# Mutations at a nanobody interface with an AbrB family regulator

## The site and the starting design

The surface to be bound here poses a mixed chemical problem. Greasy patches, which reward close nonpolar packing, lie beside positively and negatively charged side chains, which reward a partner of opposite charge and punish one of like charge. A binder has to satisfy both within one small footprint.

The target was an AbrB family transcriptional regulator from an unclassified Thermococcus, and the sequence shown may be only one domain of it. The binder was a nanobody, a single antibody domain that contacts its target mainly through three loops, CDR1 to CDR3. Residues are numbered sequentially along each chain. Structures and outcomes alike were computed, not measured, so every statement about binding is a prediction.

Target sequence: METKEPLAKFHANINVKGQLVIPKKDREVLGLERDDVVEIIVRTIEREDSRLRILGSAYVVVKLSSRGLITIPEEIRKALNITPNTVLEVLVIGFHKFNELITEKGKTVLTQLNSRPFRIITPDEEEKLLKKSTAYYSYSISES

Starting nanobody sequence: EVQLVESGGGLVQAGGSLRLSCVASGITVDIKSAAWYRQPPGNERDWVATILGDFTQYADSVKGRFTVSRDNAKNTLYLQMNSLEPEDTATYYCWDLGARIWGQGTLVTVSS

Structure prediction before any mutation:
């Protein structure tokens, strides 16, 4: 049975420079290191009574710094009204190791990613991105 | 109740131009962060263009031919479509990020 889930899901606030940290354990599990490129979905959420609502969602391609920091693009922060007081829900949906990105095949991949490195996405687009990520990275439970 | 209303669709010959409009009806919303999508007949809805404040993005298939813009005084989002091709035939929808709603769509048919 395959599960449909992101590679990691966590909550964070940005600092005044628009940066947040991918938790150390999530980086360790995924083998993420400096200069690796990560594909994320960033959600703004609101609690209304006993319910949670997604106010907005974006897809972002980001480079990981040496301390696990990633920067949310200013355009996305403005569009989603993200400030340091905004709690974000972050889904890691893909990653690309630096050593693979410097190969000829990897340079093609990086060029494709950088052609649309961020965008606001609809719920349907978010679902498609998550399904694609799950299909590519899936945690397969072996049945034998 | 808030609705987005698209207009400006129709039948046009290849090479022609159309301007689509999207305006909120009912409670006025600030259409500053919004996008255009299109659904070709028998196909899924595809992204066309996005405007985020002063920043714009375009799908490769429409770059150089389509321009998204807004009129703050009229709270209206526009999609100027030039050099139309038969492959641009679709129902065009606007999506407002703030209200997270779709419009009803406007049909664009480009004849060869």
């Amino acid at each position: 049975m395959e599960t449909k889930e992101p590679l990691a899901k966590f909550h964070a606030n940005i600092n005044v420079k628009g940066q947040l940290v991918i938790p150390k354990k999530d980086r360790e599990v995924l083998g993420l290191e400096r200069d690796d490129v990560v594909e994320i979905i960033v959600r703004t959420i609101e609690r209304e009574d006993s319910r949670l609502r997604i106010l907005g969602s974006a897809y972002v391609v980001v480079k990981l710094s040496s301390r696990g920091l990633i920067t949310i693009p200013e355009e996305i922060r403005k569009a989603l009204n993200i400030t340091p007081n905004t709690v974000l829900e972050v889904l890691v949906i893909g990653f690309h190791k630096f050593n693979e990105l410097i190969t000829e095949k990897g340079k093609t991949v990086l060029t494709q990613l950088n052609s649309r490195p961020f965008r606001i996405i609809t719920p349907d687009e978010e679902e498609k991105l998550l399904k694609k990520s799950t299909a590519y990275y899936s945690y397969s439970i072996s049945e034998s | 109740e808030v609705q987005l209303v698209e207009s400006g669709g129709g039948l046009v010959q290849a090479g022609g131009s159309l301007r689509l409009s999207c305006v909120a009806s009912g409670i006025t919303v600030d259409i500053k962060s919004a996008a255009w999508y299109r659904q070709p007949p028998g196909n899924e809805r595809d992204w066309v263009a996005t405007i985020l404040g002063d920043f714009t993005q375009y799908a490769d298939s429409v770059k150089g031919r389509f321009t998204v813009s807004r009129d703050n005084a009229k709270n209206t989002l526009y999609l100027q479509m030039n050099s139309l091709e038969p492959e641009d035939t679709a129902t065009y929808y606007c999506w407002d990020l703030g209200a997270r709603i779709w419009g009803q769509g406007t049909l664009v048919t480009v004849s060869s």

On the target, the nonpolar part of the site comprised Leu55, Ala79, Leu80, Phe118, Ile120 and Pro123. Around it stood the basic residues Arg116, Arg119 and Lys128 and the acidic residues Glu75 and Glu125.

In the starting design, the binder's CDR2 and CDR3 covered most of the nonpolar part. Its framework added Glu44, in a salt bridge with the target's Lys128, and Tyr37, hydrogen-bonded to the target's Glu125. Binder residues Trp47 and Trp102 packed against the target's Arg116 and Thr122. In each round, one or two mutations were made in the best design so far, and the result was compared with it.

## Round 1: histidine in place of Trp95

The mutation put histidine in place of Trp95, in the binder's CDR3. The variant ranked lower than the starting design, which remained the best design so far. Trp95 had packed against the target's Thr122 and Pro123, whereas the model could not place the histidine with confidence. Histidine is smaller and more polar, so it probably offered less nonpolar surface to this pair.

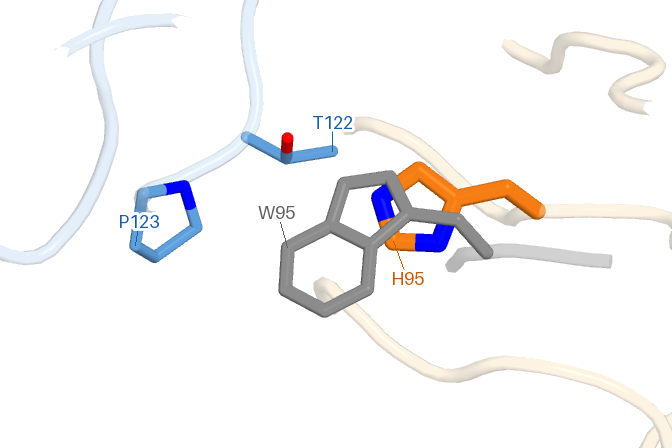
Histidine (orange) in place of the binder's Trp95 (gray), with the target's Thr122 and Pro123 in blue. Dashes in these pictures mark polar contacts in a single prediction; the description keeps to bonds found in a majority of the models.

## Round 2: phenylalanine in place of Arg100

Phenylalanine replaced Arg100, also in CDR3. The variant was predicted to bind worse, and the starting design was kept. Arg100 had lain against the target's Leu55. The phenylalanine had no reliable position in the model, so its own contacts are unknown. One possible reason is that an aromatic ring, although nonpolar, lacks arginine's length and charge.

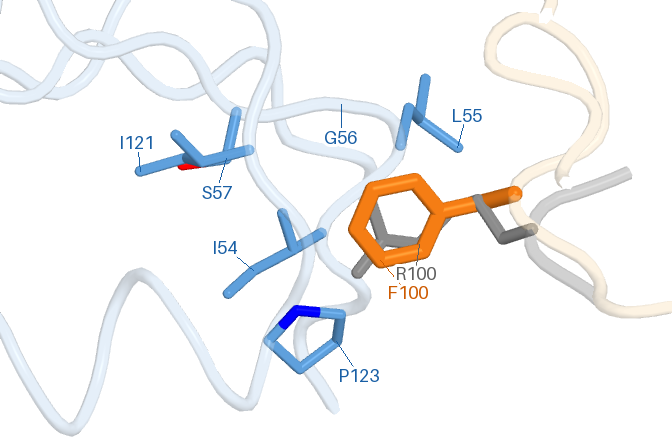
Phenylalanine in place of the binder's Arg100, near the target's Leu55 and Pro123.

## Round 3: glutamate in place of Arg100

At the same position, glutamate took the place of Arg100. This mutation was predicted to weaken binding, and the best design so far did not change. The packing of Arg100 on the target's Leu55 was not replaced by any contact that could be trusted. Glutamate is shorter than arginine and carries the opposite charge, which may be why it did not substitute for it.

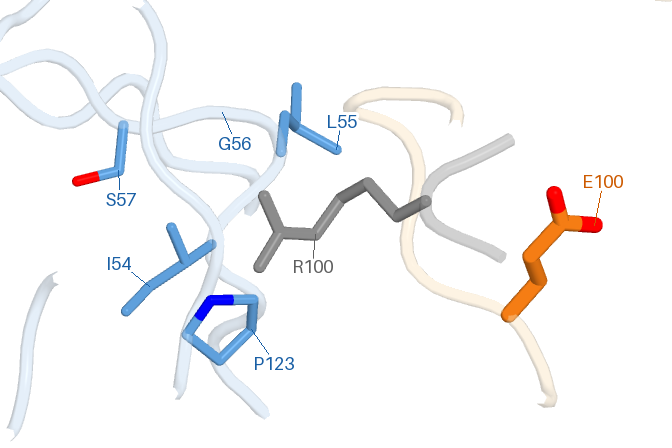
Glutamate in place of the binder's Arg100, laid onto the earlier design's pose, near the target's Leu55 and Pro123.

## Round 4: methionine in place of Phe55 and tryptophan in place of Arg100

Two mutations were made together: methionine in place of Phe55, in CDR2, and tryptophan in place of Arg100, in CDR3. The pair came out behind in the prediction and was not carried forward. Phe55 had packed against the target's Glu75 and Phe118, and Arg100 against its Leu55. Neither new side chain settled into a dependable position. The loss may reflect the missing aromatic ring at 55, the missing arginine at 100, or both; this round cannot separate them.

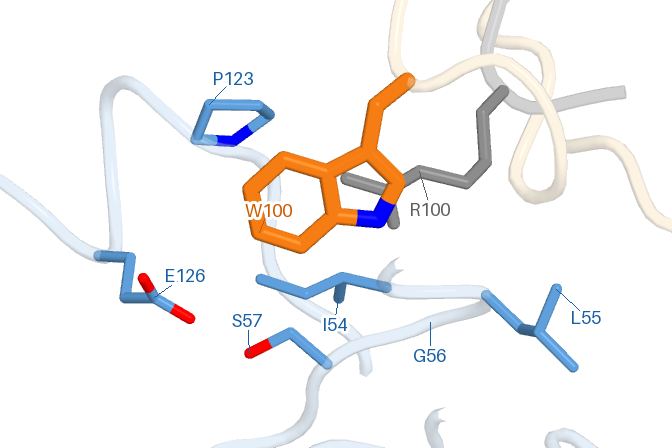
Tryptophan in place of the binder's Arg100, near the target's Leu55, Pro123 and Glu126.

## Round 5: lysine in place of Arg100

Lysine, the closest match in charge, replaced Arg100. The variant nevertheless ranked lower, and the starting design stayed in place. The contact with the target's Leu55 was no longer seen with confidence. Because lysine keeps the positive charge, charge alone does not appear to be enough here; arginine's larger, flatter end group may matter for the packing.

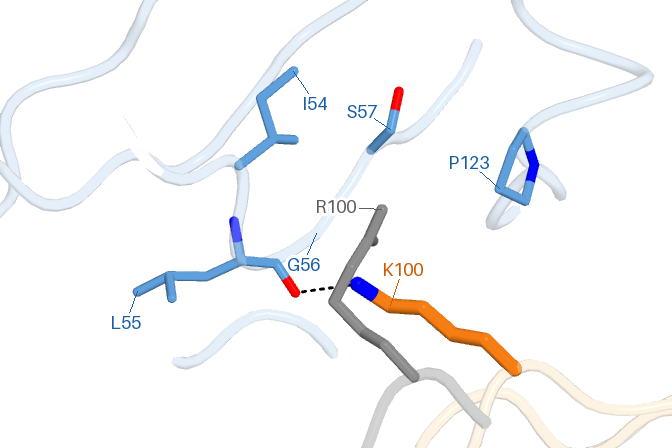
Lysine in place of the binder's Arg100, near the target's Leu55 and Pro123.

## Round 6: arginine in place of Gln57

Arginine was placed at Gln57, in CDR2. Binding was predicted to weaken, so glutamine was retained. The side chain of Gln57 had formed a hydrogen bond to the backbone of the target's Phe118, and no such bond could be assigned to the arginine. The target's own Arg116 and Arg119 are close by, so an added positive charge was probably unwelcome.

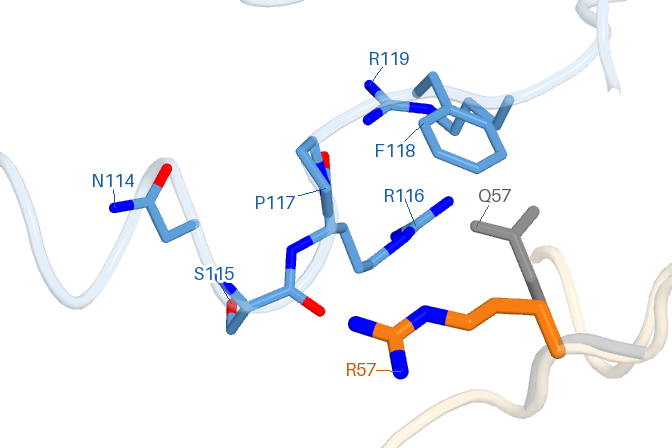
Arginine in place of the binder's Gln57, laid onto the earlier design's pose, near the target's Arg116, Phe118 and Arg119.

## Round 7: isoleucine in place of Trp95

Isoleucine replaced Trp95 in CDR3. The variant came out behind in the prediction, and Trp95 was kept. Isoleucine is nonpolar, as tryptophan is, yet the model gave it no firm place against the target's Thr122 and Pro123, where the tryptophan had packed. Its smaller, non-aromatic side chain probably covered too little of that surface.

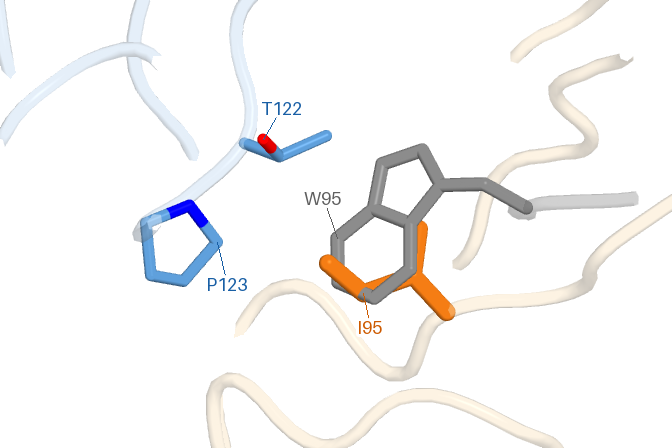
Isoleucine in place of the binder's Trp95, with the target's Thr122 and Pro123.

## Round 8: arginine in place of Leu52 and leucine in place of Arg100

This round combined arginine in place of Leu52, in CDR2, with leucine in place of Arg100, in CDR3. The double mutant was predicted to bind worse and was set aside. Leu52 had packed on the target's Ala79 and Ile120, and Arg100 on its Leu55; both contacts lost their confident placement. A charged side chain facing Ala79 and Ile120 is a plausible cause, but the change at 100 was made at the same time, so the blame cannot be assigned.

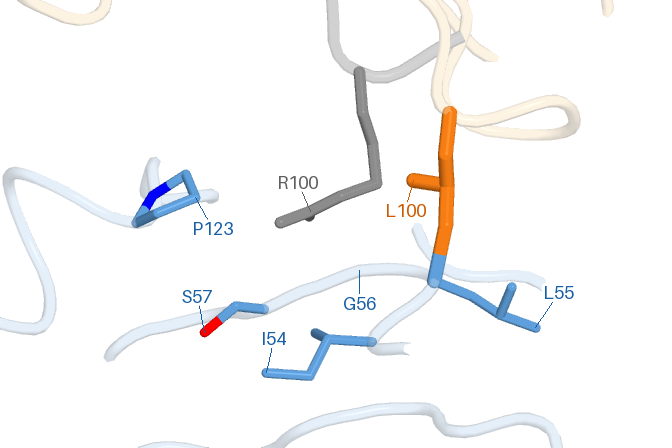
Leucine in place of the binder's Arg100, near the target's Leu55 and Pro123.

## Round 9: threonine in place of Leu97 and tryptophan in place of Arg100

Threonine in place of Leu97 was paired with tryptophan in place of Arg100, both in CDR3. The pair ranked lower than the best design so far, which was unchanged. Leu97 had reached the target's Ala79, Leu80 and Ile120, and Arg100 its Leu55. Neither replacement held a clear position. Threonine's polar hydroxyl may have suited the nonpolar patch poorly, though the tryptophan could equally have been responsible.

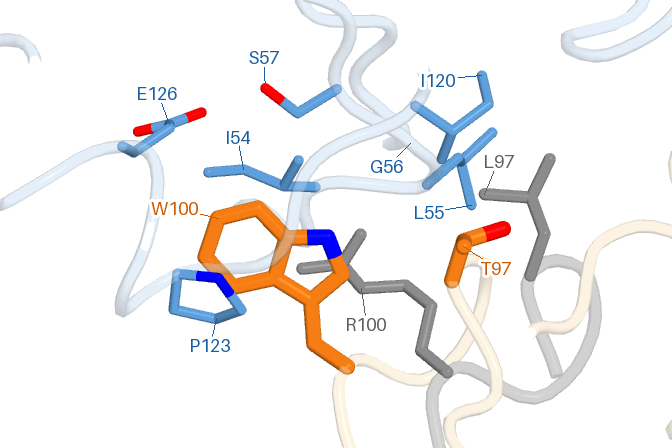
Tryptophan in place of the binder's Arg100 and threonine in place of its Leu97, near the target's Leu55, Ile120 and Pro123.

## Round 10: arginine in place of Leu97

Here arginine alone replaced Leu97. The mutation was predicted to weaken binding, and leucine was retained. The leucine's packing on the target's Ala79, Leu80 and Ile120 gave way to a side chain with no well-defined location. The likely reason is that a long, charged group was set against three nonpolar residues that offer it no partner.

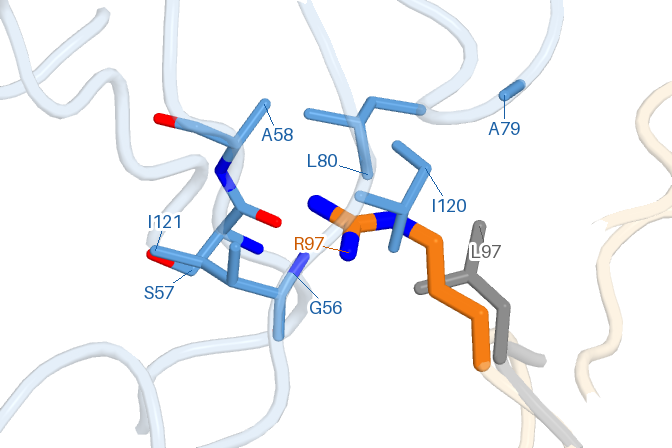
Arginine in place of the binder's Leu97, laid onto the earlier design's pose, near the target's Ala79, Leu80 and Ile120.

## Round 11: asparagine in place of Ser33

Asparagine replaced Ser33, in CDR1. The variant came out ahead in the prediction and became the best design so far. Ser33 had made only marginal contact with the target's Ala79, whereas Asn33 packed against it. Asparagine is somewhat larger than serine, and that extra size probably filled space beside the small alanine.

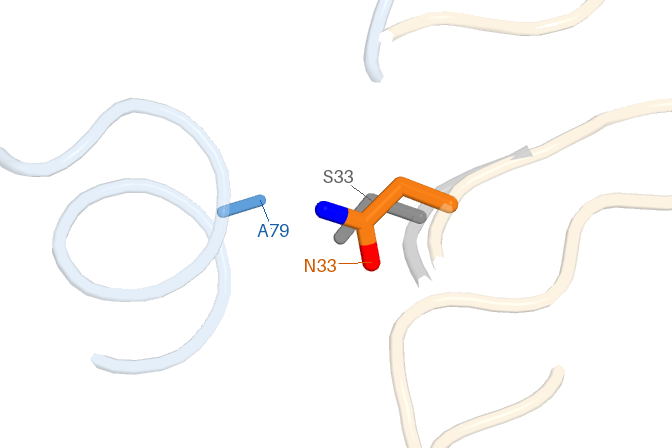
Asparagine in place of the binder's Ser33, with the target's Ala79.

## Round 12: tyrosine in place of Arg100

With Asn33 in place, tyrosine was tried at Arg100. The variant ranked far lower, and the Asn33 design was kept. The contact between Arg100 and the target's Leu55 was lost, and the tyrosine could not be located reliably. Tyrosine adds a polar hydroxyl to an aromatic ring but has no positive charge, and this combination apparently did not stand in for arginine.

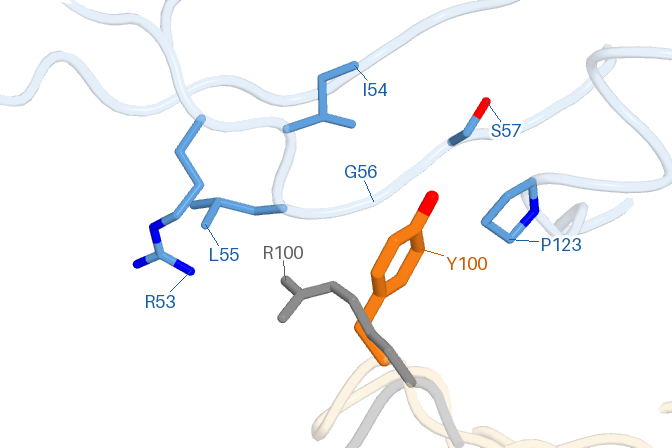
Tyrosine in place of the binder's Arg100, near the target's Arg53, Leu55 and Pro123.

## Round 13: lysine in place of Gln57

Lysine took the place of Gln57 in CDR2. Binding was predicted to be far worse, so the Asn33 design again went forward. The side-chain hydrogen bond from Gln57 to the backbone of the target's Phe118 had no confident successor. As with arginine at this position, repulsion from the target's nearby Arg116 and Arg119 is a reasonable explanation.

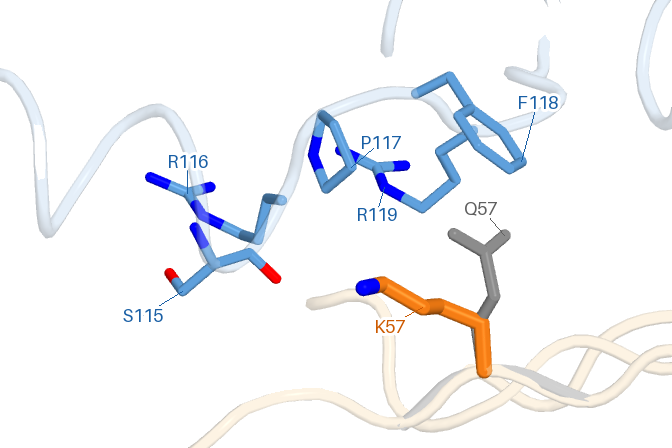
Lysine in place of the binder's Gln57, laid onto the earlier design's pose, near the target's Arg116, Phe118 and Arg119.

## Round 14: leucine in place of Phe55

Leucine replaced Phe55 in CDR2. This variant fell far behind in the prediction, and the best design so far kept its phenylalanine. Phe55 had packed on the target's Glu75 and Phe118; the leucine showed no dependable contact with either. Leucine is nonpolar but smaller and not aromatic, which suggests that the ring itself was useful against Phe118.

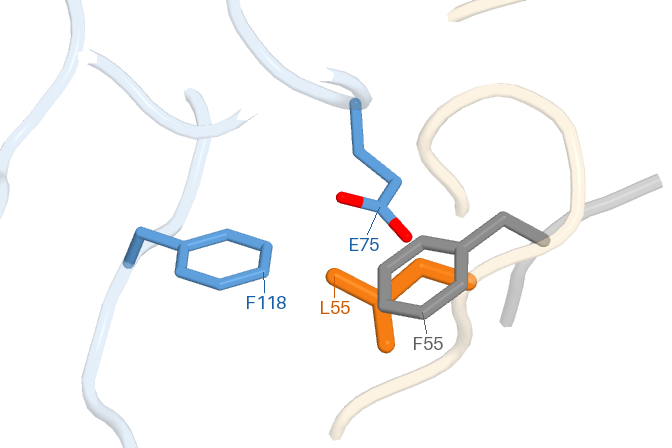
Leucine in place of the binder's Phe55, with the target's Glu75 and Phe118.

## Round 15: asparagine in place of Asp30 and lysine in place of Gly98

Two mutations were combined: asparagine in place of Asp30, in CDR1, and lysine in place of Gly98, in CDR3. The pair was predicted to bind better and was carried forward with Asn33. Neither position held a steady contact with the target before or after the change. A new hydrogen bond did appear elsewhere, from the backbone of the binder's Tyr58 to the target's Arg116, and it may have contributed. The contacts do not otherwise explain the gain or show which mutation mattered.

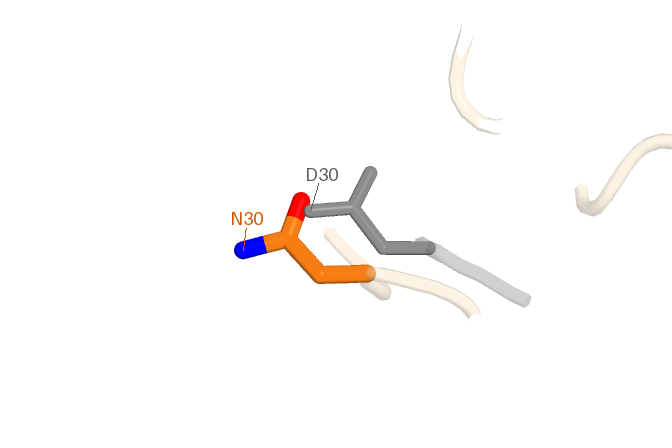
Asparagine in place of the binder's Asp30, with no target residue close enough to be drawn.

## Round 16: valine in place of Leu97

Valine replaced Leu97 in CDR3. The variant ranked far higher and became the best design so far. The contacts alone would not have suggested this: Leu97 had packed on the target's Ala79, Leu80 and Ile120, while Val97 kept only Ile120. The binder's Lys63 also came close to the target's Arg116, a pairing of like charges that should be unfavorable. Valine does preserve the nonpolar character of the position, but the size of the gain remains unexplained.

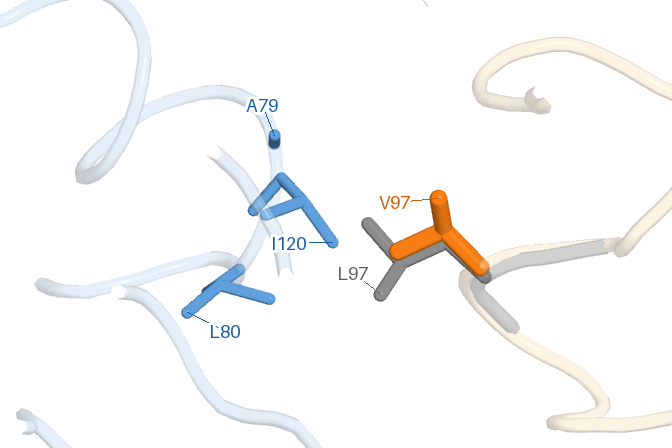
Valine in place of the binder's Leu97, with the target's Ala79, Leu80 and Ile120.

## Round 17: glutamate in place of Asn33

Glutamate was placed at Asn33 in CDR1. The variant was predicted to bind worse, and Asn33 was retained. Both side chains packed against the target's Ala79, so the contact itself was not lost. The difference may lie in charge: glutamate brings a full negative charge to a nonpolar neighbor that cannot pair with it.

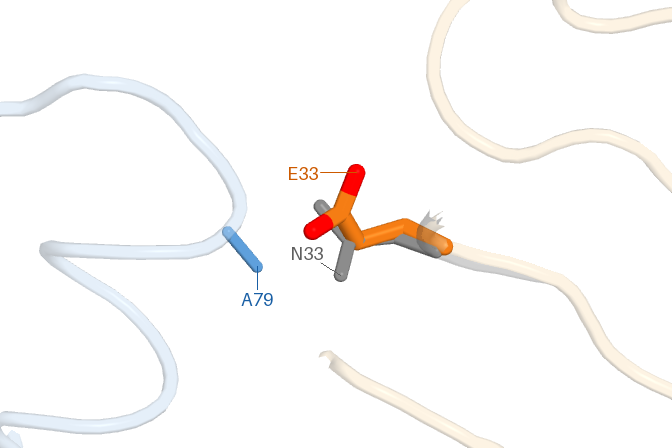
Glutamate in place of the binder's Asn33, with the target's Ala79.

## The final design

The best design overall was the one reached with Val97. It carried four changes from the start, Asn30, Asn33, Val97 and Lys98, and ranked far higher than the starting design in the prediction.

Final nanobody sequence: EVQLVESGGGLVQAGGSLRLSCVASGITVNIKNAAWYRQPPGNERDWVATILGDFTQYADSVKGRFTVSRDNAKNTLYLQMNSLEPEDTATYYCWDVKARIWGQGTLVTVSS

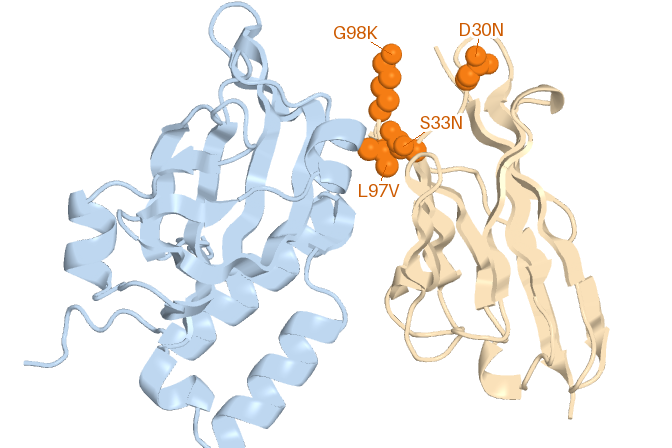
The whole final complex, with the target in pale blue, the binder in pale orange and the side chains that differ from the start as orange spheres.

## What this target wants from a binder

The predictions favor a nonpolar center held by CDR2 and CDR3. At binder position 97, facing the target's Ile120, they favor a nonpolar side chain, with valine well ahead of leucine. Arginine there was unfavorable, and threonine is doubtful, having been tested only alongside another change. Leu52, against the target's Ala79 and Ile120, also appears suited to its place, although its one replacement, arginine, came with a second mutation.

Aromatic side chains are favored at two positions. Trp95 lost out to neither histidine nor isoleucine against the target's Thr122. Phe55 was strongly preferred to leucine beside Glu75 and Phe118; methionine also failed to help there, but only in a pair.

Position 100 calls for arginine, which in the final model packed on the target's Leu55 and Pro123. Phenylalanine, tyrosine, glutamate and even lysine were each predicted to be worse, and the variants with tryptophan or leucine there, always made with a second change, did no better. Position 57 favors glutamine, neutral and able to hydrogen-bond to the backbone of Phe118; lysine and arginine are best avoided so near the target's arginines. Position 33 favors asparagine, large enough to pack on Ala79 but uncharged.

At the edges, the final model paired opposite charges: the binder's Glu44 with the target's Lys128, and its Asp60 with Arg116. Tyr37 kept its hydrogen bond to Glu125, and Trp47 and Trp102 kept their packing. None of these framework residues was varied, so their importance is inferred from contacts alone. The benefit of Asn30 and Lys98 is predicted only for the two together.